# Side-chain swaps in a minibinder against a DUF433 protein

The target was a DUF433 domain-containing protein from Actinomycetes.

Target sequence: MTAAAIEPEPVPLTRDAAGRLVVIGTRVPLDTLVAAFERGDSPEAIHESYPTVSLGDIYAIFTYCVRHRDDVNAYLAGRAEERGAQRAEIETRFPPDGLRAKLLARPDA

Starting minibinder: MKLTDEEVQYLLIQAEPEGDITVFTLEELQEAIEKAWDAYKKGPEAYEEALERLEEEYGDVGKDLVEAVRKVIALLQ

Predicted structure:
């Protein structure tokens, strides 16, 4: 077996069924890793928290985020907009407070 | 406790206003909350054991699931 030439590697991200970017082979979303990077967590600390994401993949994703900041920011902004719309829709369906009391009053509580 | 899809969504929004509830399916969340609540009613040791099992079951996102579940149970306490 010969050593491979140094080649460019794709970023280890894929889209899940919901269209969210996740680390290939895991359910860990890009959003989670970016939040950790922004908190100042080292790739090594992130790996300890998410051991199924290899250290190499964490470094590759961090490098991608640094090099493609505008694209990553646009993706995350779109995700945040979707969450806000979902929250607003759900909040219109329930009156202010009272869900806890209704759930605890049910016979199966 | 059996929760509807809308009840699960509402509880999660109240528990984690900045959270991304789309990481998990509503079925996964319903089952996790039900298991945790049933264990919570039995006592603190059963509760923590149930959370450990959930964390193991969900592997790479288990910590995120358990964090969300803890916050929901706190709303129901």
């Amino acid at each position: 077996m010969t050593a491979a030439a140094i080649e460019p590697e794709p970023v280890p991200l894929t889209r899940d069924a919901a269209g969210r970017l996740v680390v290939i082979g895991t359910r860990v979303p890009l959003d989670t890793l970016v939040a950790a990077f922004e908190r100042g967590d080292s790739p090594e600390a992130i790996h300890e928290s998410y051991p199924t994401v290899s250290l190499g993949d964490i470094y590759a994703i961090f490098t991608y985020c640094v090099r493609h900041r505008d694209d990553v920011n646009a993706y995350l902004a779109g995700r945040a907009e979707e969450r806000g719309a979902q929250r607003a829709e759900i909040e219109t369906r329930f009156p202010p407070d009272g869900l806890r009391a209704k759930l605890l009053a049910r016979p199966d509580a | 406790m059996k929760l509807t899809d809308e009840e699960v969504q509402y509880l999660l929004i109240q528990a984690e206003p900045e959270g991304d509830i789309t990481v998990f399916t509503l079925e996964e969340l319903q089952e996790a909350i039900e298991k945790a609540w049933d264990a919570y009613k039995k006592g603190p040791e059963a509760y923590e054991e149930a959370l450990e099992r959930l964390e193991e079951e969900y592997g790479d996102v288990g910590k995120d699931l358990v964090e969300a579940v803890r916050k929901v149970i706190a709303l129901l306490q």

All structures and outcomes here were computed, not measured.

## 1. Leu3 and Asp60

Histidine in place of binder Leu3, with lysine in place of Asp60, seemed unfavorable to predicted binding, so the starting design remained the baseline. Leu3 had rested against target Leu103, while Asp60 had touched target Thr26, Val28 and Thr52 and hydrogen-bonded to the target's Arg27 backbone. The mutant could not be placed reliably, and the effects of the two swaps could not be separated.

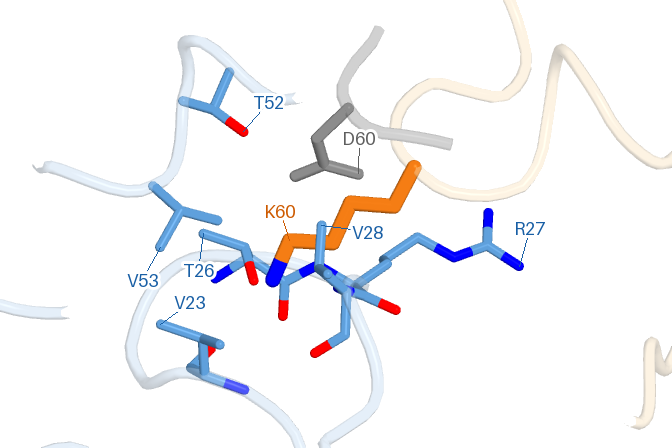
Lysine (orange) in place of binder Asp60 (gray), overlaid on the baseline pose, with target residues including Thr26, Arg27, Val28 and Thr52 in blue. These views use one predicted model apiece and draw its polar contacts as dashes; some don't hold up in repeat predictions, and the text doesn't count them.

## 2. Thr22

With serine in place of binder Thr22, predicted association was on par with the baseline, which was retained. This loop residue kept its backbone hydrogen bond to target Arg20 and its bond to target Arg79. A second bond to Arg20 disappeared at no apparent cost.

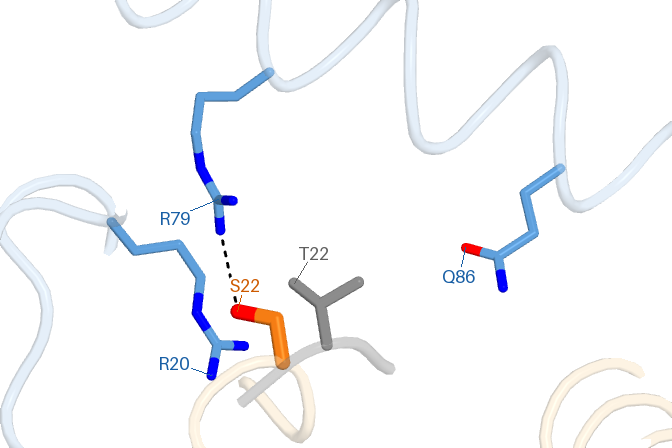
Serine in place of binder Thr22, with target Arg20, Arg79 and Gln86.

## 3. Glu6 and Phe24

In silico, glutamine in place of binder Glu6 and tyrosine in place of Phe24 left affinity about the same, and neither was kept. Position 6, in the first helix, traded its salt bridge with target Arg93 for a hydrogen bond and packing, which may have compensated. Either ring at position 24 only grazed target Arg27.

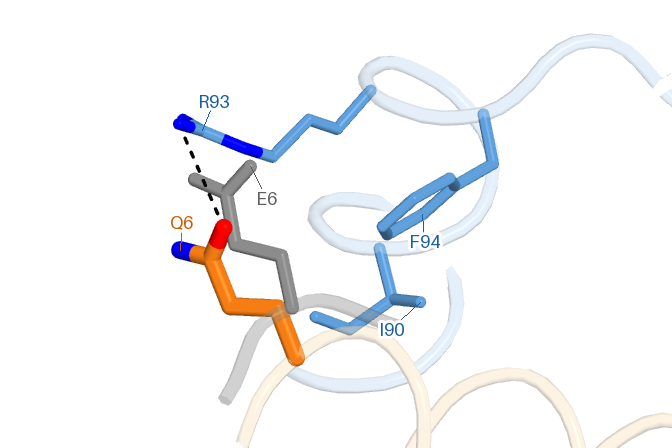
Glutamine in place of binder Glu6, with target Ile90, Arg93 and Phe94.

## 4. Tyr10 and Pro17

Phenylalanine in place of binder Tyr10, with tyrosine in place of Pro17, conferred no clear change in predicted binding. Phe10 preserved the first helix's packing against target Ile90, Phe94 and Leu99 and added target Pro96, suggesting that the hydroxyl was dispensable. Loop position 17 lost its backbone hydrogen bond to target Arg87. The baseline stood.

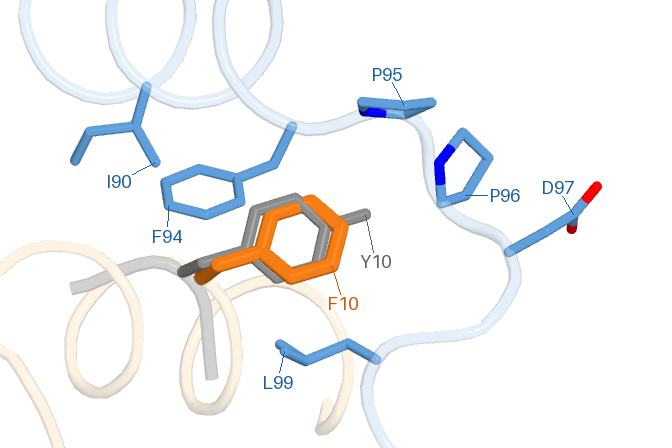
Phenylalanine in place of binder Tyr10, with target Ile90, Phe94, Pro96 and Leu99.

## 5. Thr22 and Asp64

Serine in place of binder Thr22 and glutamate in place of Asp64 seemed inconsequential for modelled binding, and were set aside. Ser22 still bonded to target Arg79 but merely leaned on target Arg20. In the fourth helix, the longer Glu64 preserved the hydrogen bond to target Tyr50 and also packed against it.

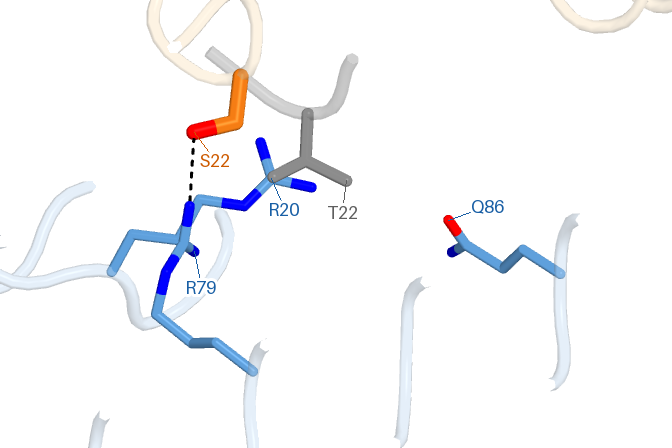
Serine in place of binder Thr22, beside target Arg20, Arg79 and Gln86.

## 6. Leu3

For the binder carrying asparagine in place of Leu3, predicted association was disfavored, and the swap was dropped. Leucine had given the opening loop a hydrophobic contact with target Leu103. A polar amide would probably suit that partner less well, though there was no dependable model of the mutant complex to confirm it.

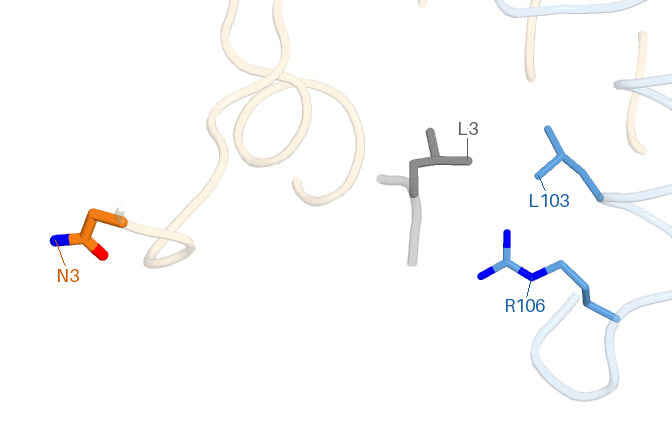
Asparagine in place of binder Leu3, overlaid on the baseline pose near target Leu103 and Arg106.

## 7. Thr22

Aspartate in place of binder Thr22 was not expected to alter affinity, so threonine stayed. Asp22 kept the backbone bond to target Arg20 and formed salt bridges with target Arg79 and Arg83. Charge pairs often gain little over contact with water, which may be why these brought no advantage.

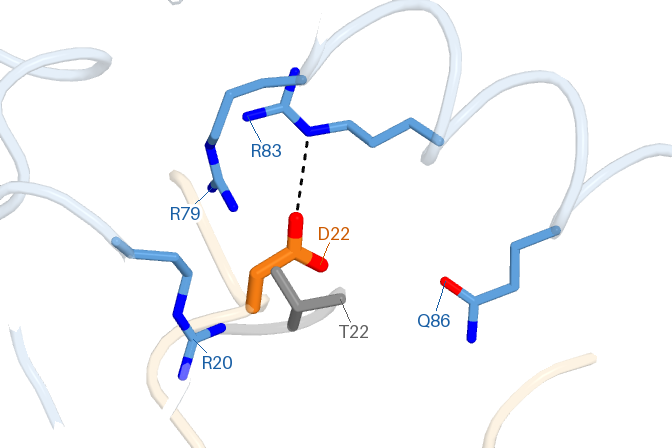
Aspartate in place of binder Thr22, with target Arg20, Arg79 and Arg83.

## 8. Glu7

Judged against the baseline, isoleucine in place of binder Glu7 diminished predicted binding and was rejected. From the first helix, glutamate had packed against target Phe94 and Leu103 while pairing with target Arg106. Isoleucine cannot form that salt bridge, a plausible cause of the decline, although its own contacts were uncertain.

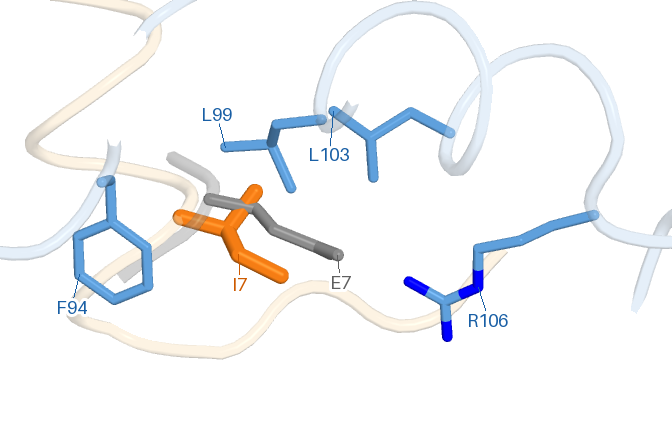
Isoleucine in place of binder Glu7, with target Phe94, Leu103 and Arg106.

## 9. Asp20

Serine in place of binder Asp20 appeared to make no difference to computed binding and was not adopted. The loop aspartate had formed salt bridges with target Arg20, Arg79 and Arg83, whereas serine found no lasting partner. Aspartate had also sat near target Asp31, so relief from repulsion may have offset the lost attraction.

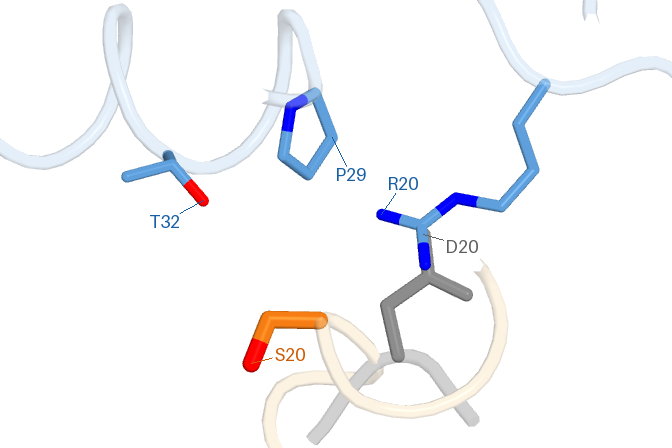
Serine in place of binder Asp20, with the old binder overlaid on the new pose near target Arg20, Pro29 and Thr32.

## 10. Asp60

With proline in place of binder Asp60, modelled association was weaker than in the baseline, so aspartate stayed. Proline restricts a loop's shape, and its side chain could not reproduce the hydrogen bond to the target's Arg27 backbone. Either effect might have mattered, but the mutant's placement was too uncertain to tell.

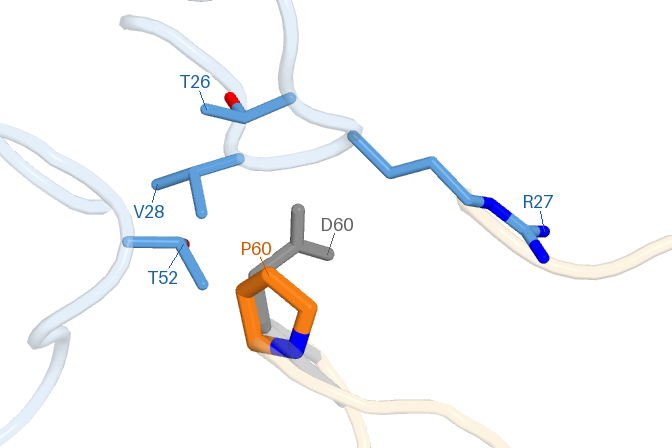
Proline in place of binder Asp60, overlaid on the baseline pose near target Thr26, Arg27, Val28 and Thr52.

## 11. Asp20

In silico, asparagine in place of binder Asp20 did not shift affinity, and the baseline held. The salt bridges gave way to packing against target Pro29, while binder Glu16 paired with target Arg87. As with serine, the result suggested that position 20 did not need a charge.

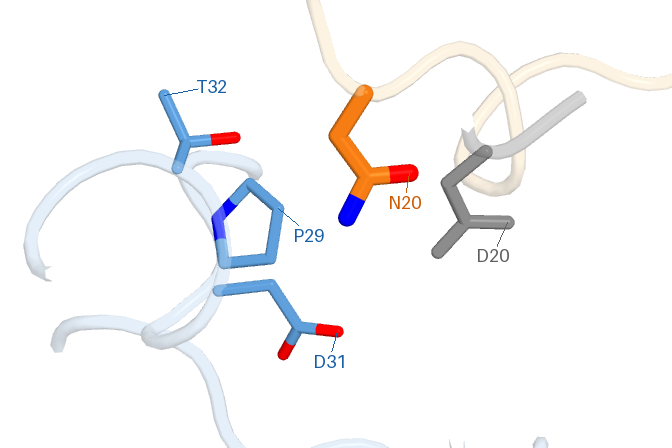
Asparagine in place of binder Asp20, with the old binder overlaid on the new pose near target Pro29, Asp31 and Thr32.

## 12. Gly19 and Gln77

Alanine in place of binder Gly19, with arginine in place of Gln77, conferred no evident change in predicted binding. Gly19 had only brushed target Arg83, and Gln77 had bonded to target Arg100 through its backbone, so neither side chain looked essential. That reading was tentative because the mutant lacked a trustworthy bound structure. Neither swap was kept.

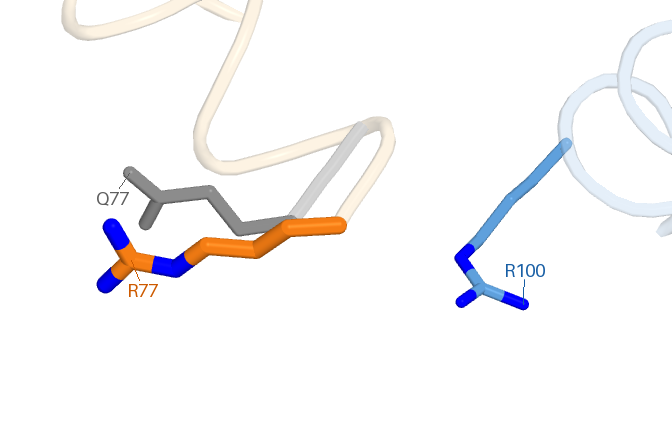
Arginine in place of binder Gln77, with target Arg100.

## 13. Leu3 and Asp64

Alanine in place of binder Leu3 and glutamate in place of Asp64 seemed unfavorable to computed binding, and were discarded. What became of their respective contacts with target Leu103 and Tyr50 was unclear. Glu64 had been tolerated in mutant 5, while replacing Leu3 alone had hurt, making the loss of leucine the likelier cause.

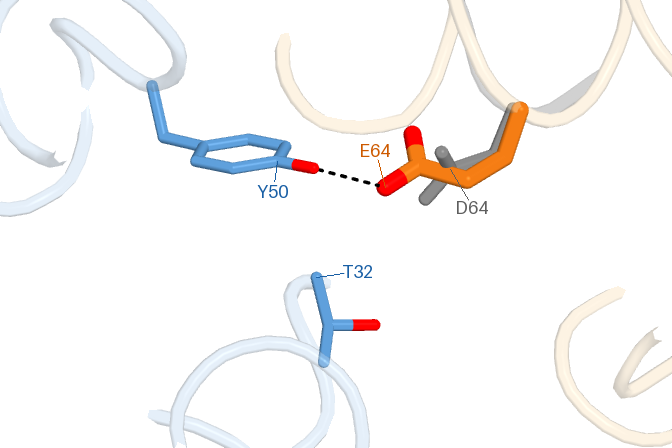
Glutamate in place of binder Asp64, with target Thr32 and Tyr50.

## 14. Gly59 and Val61

For the binder carrying proline in place of Gly59 and glycine in place of Val61, predicted association was strongly favored, and this mutant became the baseline. Val61 had packed against target Arg27 and Val28. Gly61 instead made a backbone-to-backbone hydrogen bond with target Ser49. Pro59 lightly touched target Ser49 and Pro51, where Gly59 had made no consistent contact.

Glycine allows backbone angles that valine resists, and proline limits motion, so together they may have settled the loop into a better-fitting shape. Neither could be credited alone. Elsewhere, binder Asp20 and Thr22 gained contacts with target Thr32, and Asp20 left both target Asp31 and its salt bridge with target Arg79.

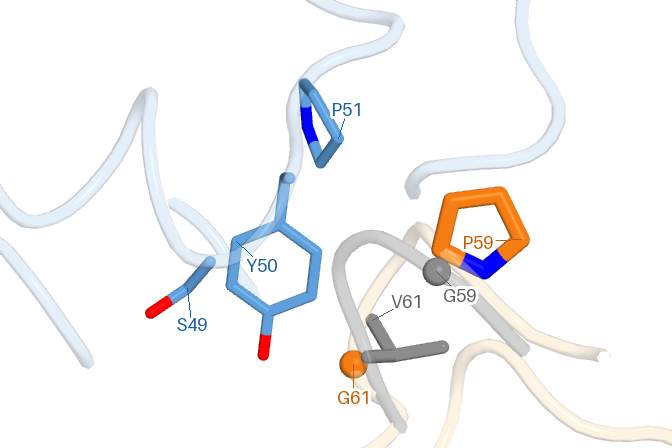
Proline in place of binder Gly59 and glycine in place of Val61, with the old binder overlaid on the new pose near target Ser49, Tyr50 and Pro51.

## 15. Glu7 and Glu28

Lysine in place of binder Glu7, with tyrosine in place of Glu28, was expected to lower affinity sharply, and both were dropped. Glu7 had paired with target Arg106, and Glu28, in the second helix, with target Arg27. Removing both acids and putting a positive charge near Arg106 could account for the fall, but no reliable complex emerged to apportion the effect.

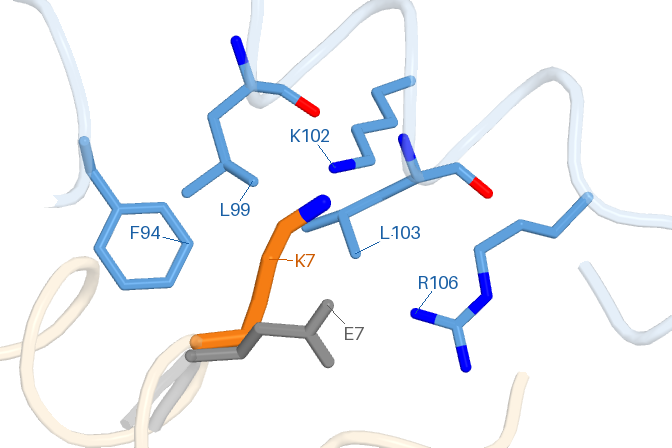
Lysine in place of binder Glu7, overlaid on the baseline pose near target Phe94, Lys102, Leu103 and Arg106.

## 16. Thr22

Judged against the current baseline, serine in place of binder Thr22 improved predicted binding and was carried forward. Both residues made a backbone hydrogen bond to target Arg20 and another bond to target Thr32, so the contacts did not explain the gain. The same swap had been neutral in mutant 2, suggesting that its value depended on the changes at positions 59 and 61.

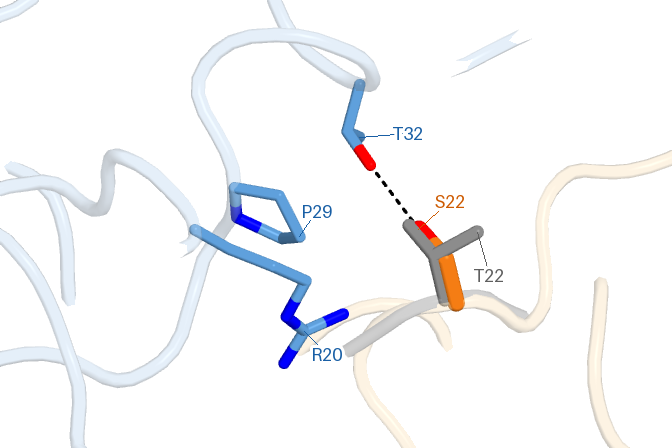
Serine in place of binder Thr22, with target Arg20, Pro29 and Thr32.

## 17. Tyr10 and Asp64

Arginine in place of binder Tyr10 and asparagine in place of Asp64 seemed favorable to modelled binding, and both entered the baseline. Arg10 kept tyrosine's packing against target Ile90, Phe94 and Leu99, reached target Pro96 and formed a salt bridge with target Glu91. Its hydrogen bond went to the target's Phe94 backbone, where tyrosine's had gone to that of Pro95.

Asn64 lost the bond to target Tyr50, and binder Leu3 and Glu6 shed packing contacts. Arginine's long stem and charged tip plausibly suited a hydrophobic patch with an acid at its edge, although that swap was never tested alone.

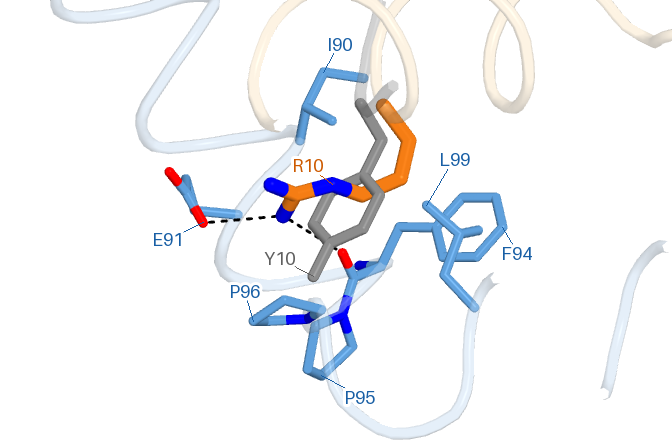
Arginine in place of binder Tyr10, with target Ile90, Glu91, Phe94, Pro96 and Leu99.

## 18. Pro59

With valine in place of binder Pro59, predicted association matched the baseline, so proline stayed. Valine packed against target Pro51, which proline had only skimmed. The loop apparently did not require proline's ring once Gly61 was present.

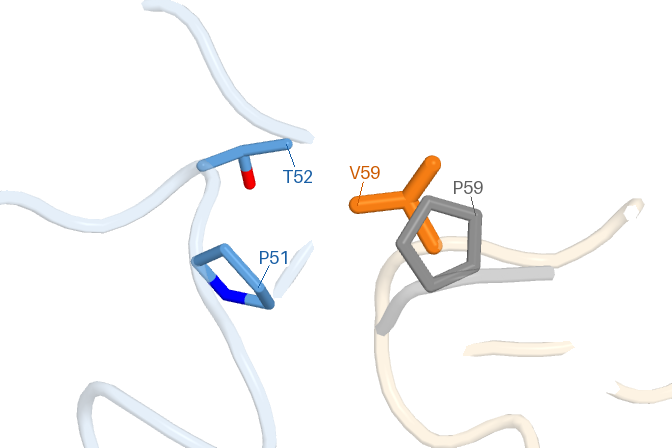
Valine in place of binder Pro59, with target Pro51 and Thr52.

## 19. Glu7 and Lys41

In silico, leucine in place of binder Glu7 and isoleucine in place of Lys41 lowered affinity, leaving the baseline unchanged. Leu7 still packed against target Phe94 and Leu103 but touched target Arg106 without a salt bridge. In the second helix, Ile41 lost lysine's hydrogen bond to the target's Ala109 backbone. Binder Met1 and Lys2 also lost backbone bonds, suggesting that the swaps together loosened the hold on the target's tail.

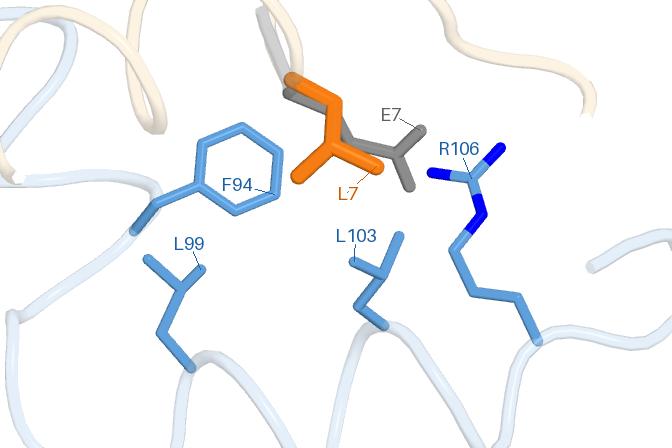
Leucine in place of binder Glu7, with target Phe94, Leu103 and Arg106.

## What the predictions favored

Mutant 17 was the best design overall, with predicted binding far better than the start. It carried Arg10, Ser22, Pro59, Gly61 and Asn64.

Final sequence: MKLTDEEVQRLLIQAEPEGDISVFTLEELQEAIEKAWDAYKKGPEAYEEALERLEEEYPDGGKNLVEAVRKVIALLQ

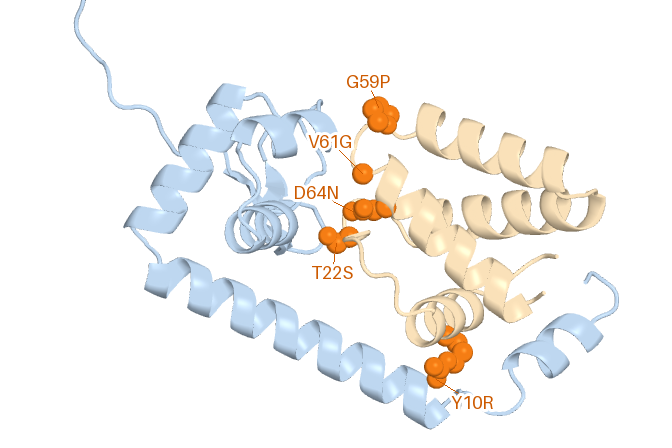
The final complex, with the target pale blue, the binder pale orange and side chains that differ from the start as orange spheres.

Along the binder's first helix, the predictions favored side chains that combined packing with a matching charge: glutamate at 7 for target Arg106 and, in company with Asn64, arginine at 10 for target Glu91. Hydrophobic binder residues supported them, with Leu11 against target Leu99 and Leu103, Ile13 against target Ile90, and Trp37 of the second helix against target Leu104.

In the binder's loops, the predictions favored small residues and hydrogen bonds. Gly61 met the backbone of target Ser49, with either proline or valine at 59, and Asp60 bonded to target Thr52. In that setting, serine was preferred over threonine at 22.

The changes to avoid were hydrophobic or positive residues at binder position 7, proline and possibly lysine at 60, and small or polar replacements for Leu3, though its packing was absent from the final model. Binder Glu28 and Lys41 were changed only alongside Glu7, so keeping them was the cautious choice. Adding an acid at 22 or removing one at 20 made little predicted difference: on this target, where a salt bridge sat appeared to matter more than simply having one.